The starting design is a helical minibinder of 94 residues, set against a type VI secretion-associated protein from Alphaproteobacteria. Every structure and outcome described here comes from computation, and no affinity has been measured.

Target sequence: MPGENLIPGFYGKIPAAGDFVGRSLPSAYVRFWDRWIARNLAPRLAAGPWEERPALRFMLGLDMHGPMTGVVMASTDKAGRSFPLTLAAAPPSAAAEIAVLAASWFVDIEEVGEQARYGEFDADALRDRLAMLPFPAVDGGGEPVRGMVFWIDPFELYDVDPEEPGETLRYLLAGPREVA

Starting design: MSRRERERRRNRRIISDLLRFARFVRRQRRARRRGESVRSSRYTRRLIDLLDMSDEELEFLIDLFEEAEGHFTDEQRRRIAEALLEVIAEKFRR

This is the structural model for those sequences.
Amino acid sequence: MPGENLIPGFYGKIPAAGDFVGRSLPSAYVRFWDRWIARNLAPRLAAGPWEERPALRFMLGLDMHGPMTGVVMASTDKAGRSFPLTLAAAPPSAAAEIAVLAASWFVDIEEVGEQARYGEFDADALRDRLAMLPFPAVDGGGEPVRGMVFWIDPFELYDVDPEEPGETLRYLLAGPREVA
Amino acid sequence: MSRRERERRRNRRIISDLLRFARFVRRQRRARRRGESVRSSRYTRRLIDLLDMSDEELEFLIDLFEEAEGHFTDEQRRRIAEALLEVIAEKFRR
């Protein structure tokens, strides 16, 4: 599975589409992620201007329909209805070192997502652009993440309880102004 | 934004992320030597502990980028971003 899924896929809303769209992600992952996002991240879009914040980088381990890693960001469909856009790939392993070792890939994926959420790609063009950005063949060698991890900076990884993520997500999404 | 401008921004961002990582590791190591407890997740602590880079090597990288950053061409910046990732990757394999 890992080597076969190095090509990133996406799921969520983009302004070029009238409803939810997705490509190149496993169905079981999409079903889980859709429900988790709808419960935990989508409502927080209404709580503040998430668009002014960087995308969240994430790693899901084997206990969380992983290994999967990528970015999630605020987005809308053609009608302006909000739901986050996720861009993700299956890494060779869910090693925490990926946050640093794949830094260039995360930067590249965030840029593609940024273009997509501003309407620069329809679903097929987004798929084709992502096919140019395979997840790098990096090997962390460390103990894999089993749960759910989020970060913005590659050195500050947050262990997130998928059943009660609220406090950690608040820090990640609200920024220093609200917490300080 | 042109392709050249996007690539310039990309490479600056990669270098910035990695330099911030190096500075963070330096701060954490200094705090530990002072006996200070700094809250961090198990995965963050793992990253710090797995980096097999001496304090001298870490200071050299930080000083190099802080001193020379403004003098790089776009092509040099790209090469530096790639080289930095390779150096760090080698230090995690130990």

The binder's first helix lays R9, R10 and R13 against the target's acidic helical residues E111, D108 and E110. Further along, binder D17 pairs with target R57, and F21 and F24 meet target F155. Binder S41 and the second helix follow the target loop around L157, while F92, in the fourth helix, rests against target E97, V100 and L101. This design is the first reference, and each mutant is built from the current reference and compared with it.

## R10Y and F21I

Predicted binding is much weaker when R10Y and F21I are made together in the first helix. In the reference, R10 forms a salt bridge with target D108, and F21 lies against target V100 and F155. The mutant cannot be placed reliably, so its contacts are unknown. Losing either the charge or the aromatic ring could be responsible.

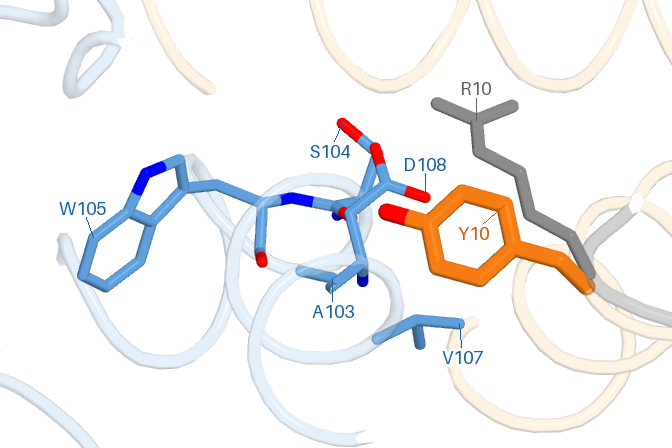
R10Y near target S104, V107 and D108, with the mutant overlaid on the reference pose, the old side chain in gray, the new one in orange and target residues in blue. These views use one predicted model apiece and draw its polar contacts as dashes; the description keeps to bonds found in a majority of the models.

## R9A and D17S

The pair R9A and D17S is predicted to be harmful. Alanine cannot keep R9's salt bridge to target E111. Serine gives up D17's bridge to target R57 and only grazes P154. Binder R13 no longer sits close to the like-charged R57, but any relief seems too small to offset the lost pairings.

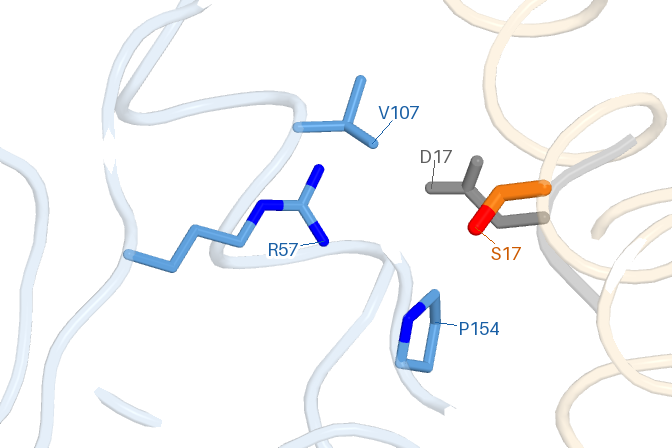
D17S beside target R57, V107 and P154.

## D17R

On its own, D17R is expected to reduce affinity sharply. It replaces the acidic partner of target R57 with another positive charge, one helical turn from binder R13. No dependable pose emerges, but repulsion among these arginines, along with the added bulk, is a plausible cause.

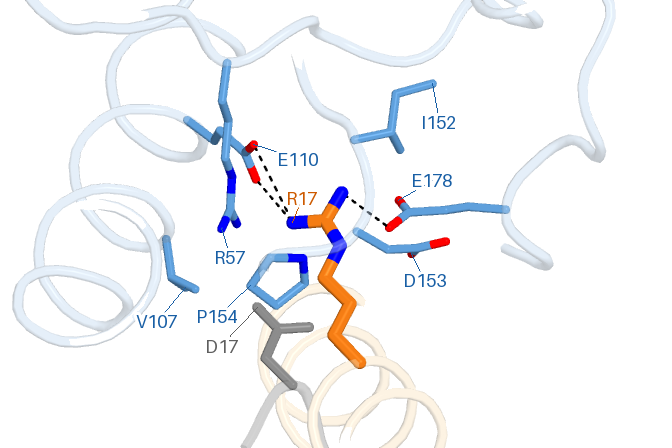
D17R with target R57, E110, D153 and P154.

## R10T and T44I

Combining R10T with T44I weakens predicted binding. T10 touches target V107 but loses the salt bridge to D108. In the second helix, I44 leans on target F155 and gives up T44's hydrogen bond to the L157 backbone. Elsewhere, binder R6 reaches target E111 and Q115, while D17 comes near the like-charged D153. Both mutations trade a polar interaction for nonpolar contact, and either trade may be costly.

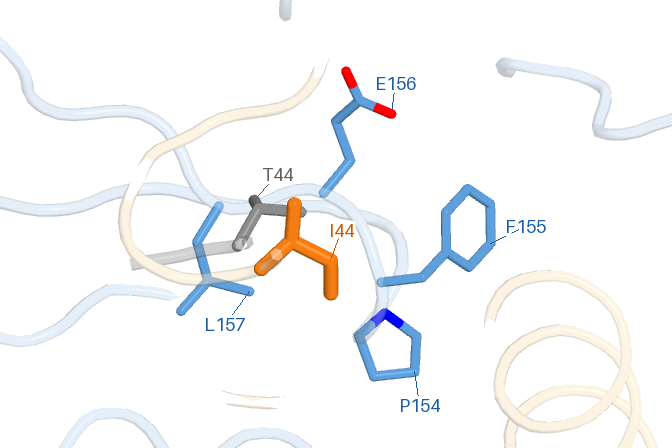
T44I beside the target loop from P154 to L157.

## R13G

R13G is predicted to be very harmful. Although R13 sits near the positive target R57, it also covers V107 and forms a salt bridge with E110. Glycine can do neither and tends to destabilize helices. The mutant has no trustworthy pose, so the loss may reflect missing contacts, a looser first helix or both.

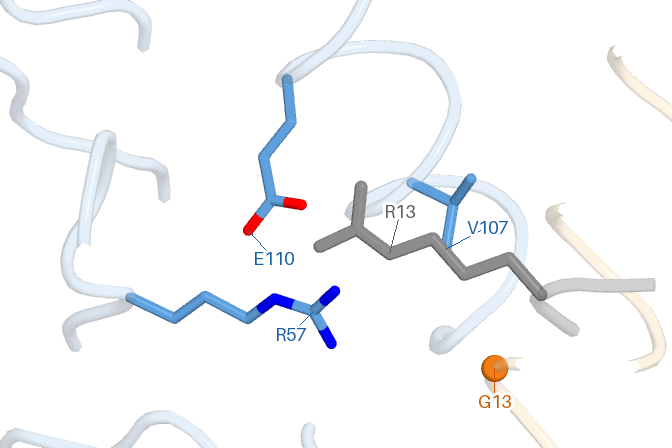
R13G with target R57, V107 and E110.

## S41T and Y43L

Together, S41T and Y43L are expected to enhance affinity. In the loop before the second helix, T41 keeps serine's hydrogen bond to the backbone of target L157 and, a methyl group larger, adds contact with L157 and Y158. L43 retains target V149, L157 and D159 while letting go of A96 and V145. Binder T44 also settles against target F155. A snugger fit along this loop may explain the gain, though the credit cannot be divided. This mutant becomes the reference.

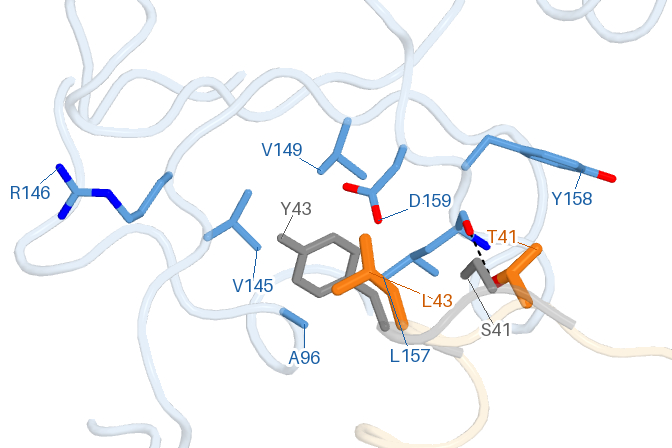
Y43L and S41T with target V149, L157, Y158 and D159.

## R20L and L50F

With R20L and L50F, predicted binding is weaker. R20, in the first helix, pairs with target D153 and touches F155, whereas leucine makes no lasting contact. In the second helix, L50 only brushes target E97 and G142, and phenylalanine sits more firmly on G142. That added contact may be poor compensation for a salt bridge.

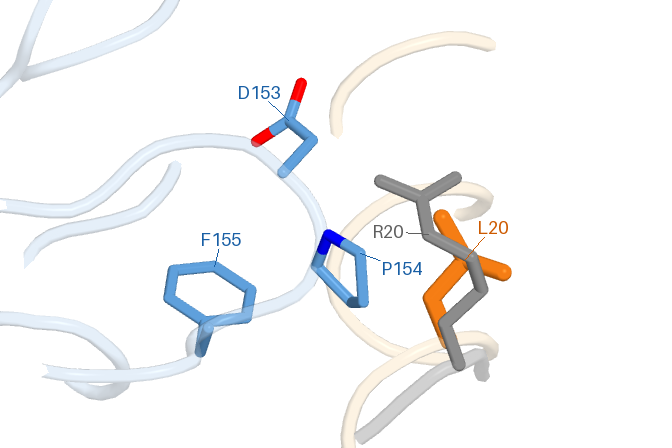
R20L near target D153, P154 and F155.

## L43R

L43R is predicted to be harmless, with no clear gain either. Arginine stays against target L157, loses V149 and forms a salt bridge with D159, while binder T44 picks up target E156. However, neighboring R42 loses its own bridge to D159, so the new pairing appears simply to replace an old one. The reference keeps L43.

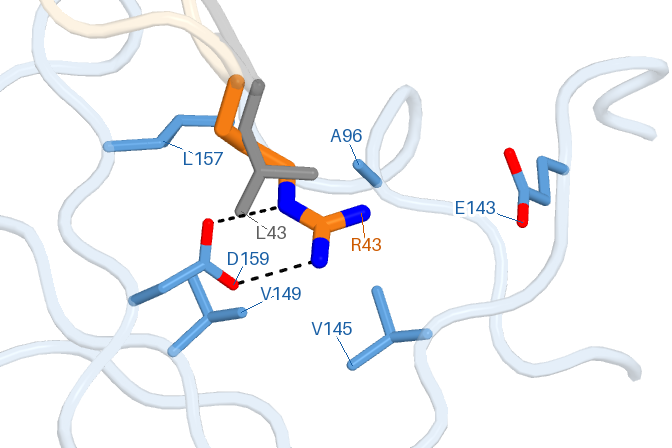
L43R among target V149, L157 and D159.

## I14V and D17A

Making I14V and D17A is expected to reduce affinity. Valine preserves isoleucine's contacts with target S104 and V107. Alanine escapes the nearby negative charge of target D153, but forfeits the salt bridge to R57 and only skims P154 and F155. Binder R13 gains a bridge to target E111. The unpaired R57 is the likelier problem, although the smaller valine may contribute.

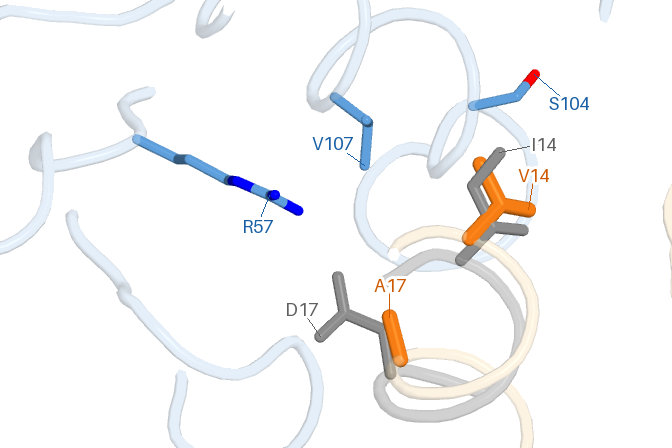
I14V and D17A facing target R57, S104 and V107.

## R6A and L50F

A mutant carrying R6A and L50F has weaker predicted binding. In the current reference, R6 bridges to target E111 and E120 and lies against Q115, all of which alanine loses. F50 spreads over target E97, G141 and G142. Both mutants containing L50F also remove a salt-bridging arginine, so the effect of phenylalanine itself remains unknown.

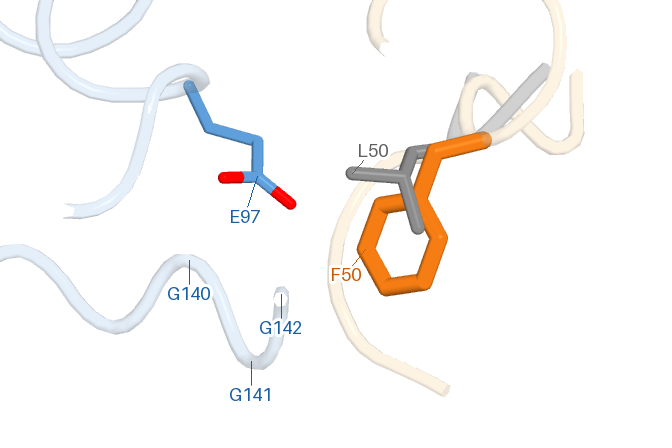
L50F beside target E97, G140, G141 and G142.

## D17F and T44Y

D17F with T44Y is predicted to be severely harmful. The reference uses D17 to pair with target R57, and T44 to hydrogen-bond to the backbone of target F155 and L157. The mutant yields no reliable placement. Large rings may crowd these closely fitted polar sites, and phenylalanine offers R57 no opposite charge.

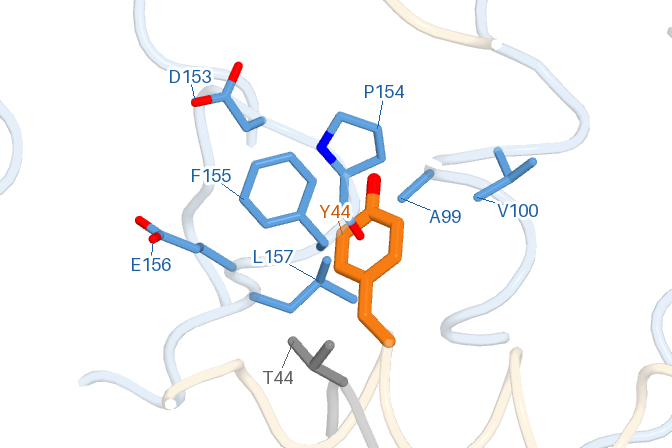
T44Y near target F155, E156 and L157, with the mutant overlaid on the reference pose.

## D17E and L50R

Predicted binding is stronger with D17E and L50R. The longer E17 keeps the salt bridge to target R57, touches P154 and no longer sits close to D153. Where L50 made only glancing contact, R50 pairs with target E97, hydrogen-bonds to the G140 backbone and lies along G142. Binder A89 also gains target L101, while L43 loses D159. Both mutations appear to suit the local charges, and either could drive the gain. They are carried forward in the new reference.

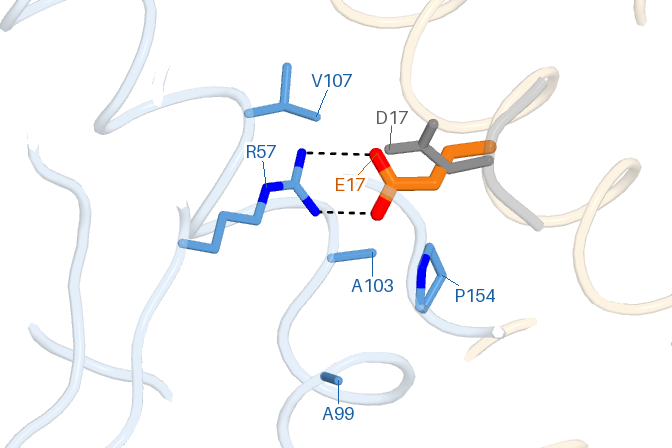
D17E with target R57, V107 and P154.

## F21L and L43F

Introducing F21L and L43F is predicted to be harmful. L21 holds target V100 and F155 but loses P154. F43 adds target V145 and D159 to leucine's contacts with A96, V149 and L157. Meanwhile, binder E17 leaves target P154, and binder L85 and A89 leave L101. The swap may shift the binder enough to loosen its fourth helix from the target, so a broader local contact need not mean a better interface.

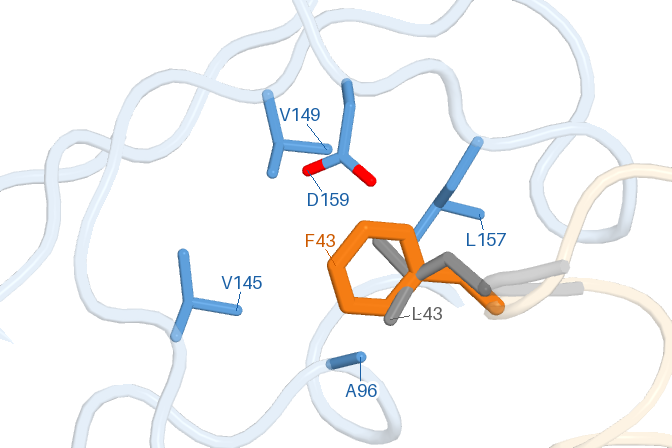
L43F among target A96, V145, V149, L157 and D159.

## F92R

The single mutation F92R is expected to reduce affinity greatly. F92 presses against target E97, L101 and G140, but arginine makes only faint contact with them and forms no salt bridge with E97. Binder A89 also loses L101. This site seems to need a broad nonpolar surface, despite the acid nearby.

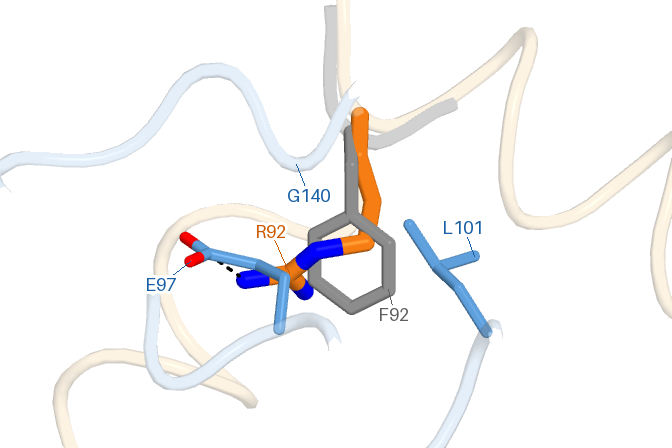
F92R with target E97, L101 and G140.

## R10E

Reversing a charge with R10E weakens predicted binding. The salt bridge to target D108 disappears, and glutamate ends up near both D108 and E111, touching the latter. Binder I88 gains contact with target L101, but repulsion from the acidic patch probably outweighs it. As a lone mutation, this gives direct support for a positive charge here.

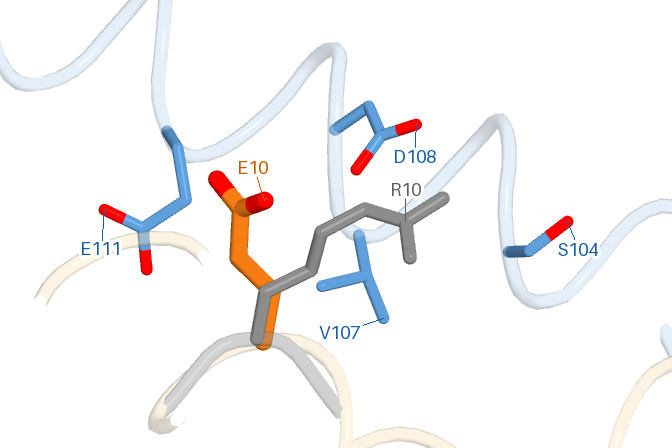
R10E facing target V107, D108 and E111.

## F65L

F65L is predicted to be helpful. This position lies in the third helix, where neither side chain makes steady contact with the target, and the only interface change is that binder F21 loses target P154. The contacts do not explain the gain, although altered packing within the binder is one possibility. The mutation is kept.

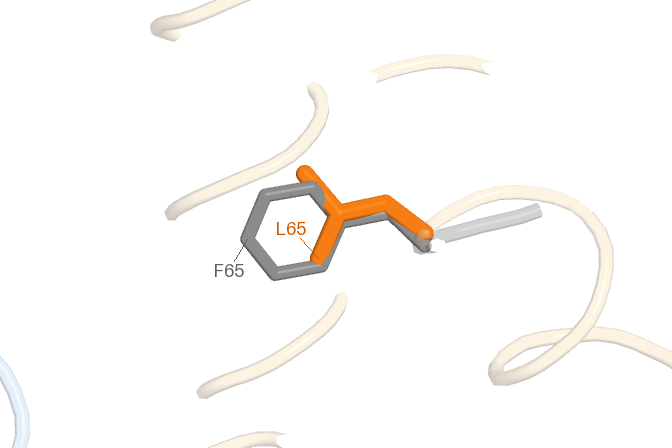
F65L, with no target residue near enough to be drawn.

## The resulting design

The last reference is the best design overall, carrying D17E, S41T, Y43L, L50R and F65L. Its predicted binding is much stronger than that of the starting design, and its interface is modelled with confidence.

Final design: MSRRERERRRNRRIISELLRFARFVRRQRRARRRGESVRSTRLTRRLIDRLDMSDEELEFLIDLLEEAEGHFTDEQRRRIAEALLEVIAEKFRR

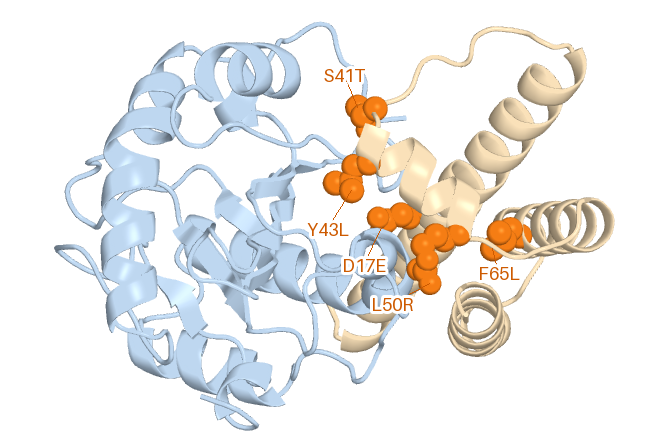
The whole final complex, with the target in pale blue, the binder in pale orange and the side chains that differ from the start as orange spheres.

## What this target wants

Along the binder's first helix, the predictions favor arginines facing the target's acidic D108, E110 and E111. The evidence is clearest for R10 and R13, while R6, R9 and R20, which pairs with target D153, were changed only alongside other residues. Position 17 is favored as an acid opposite target R57, with glutamate in the best design. Between these charges, binder I14, F21 and F24 cover target V107, V100 and F155.

At the target loop from F155 to Y158, the models favor threonines at binder positions 41 and 44, small enough to approach the backbone and hydrogen-bond to it. Position 43 accepts leucine or arginine, and arginine at 50 suits target E97 and the G140 backbone. Around target L101, the preference is for nonpolar residues, notably binder F92, supported by L85, I88 and A89. Away from the interface, leucine is favored over phenylalanine at 65.

The predictions argue against an acid at binder position 10, glycine at 13 and arginine at 17 or 92. More tentatively, they discourage bulky rings at 17 and 44, and giving up salt bridges or backbone hydrogen bonds for extra nonpolar contact.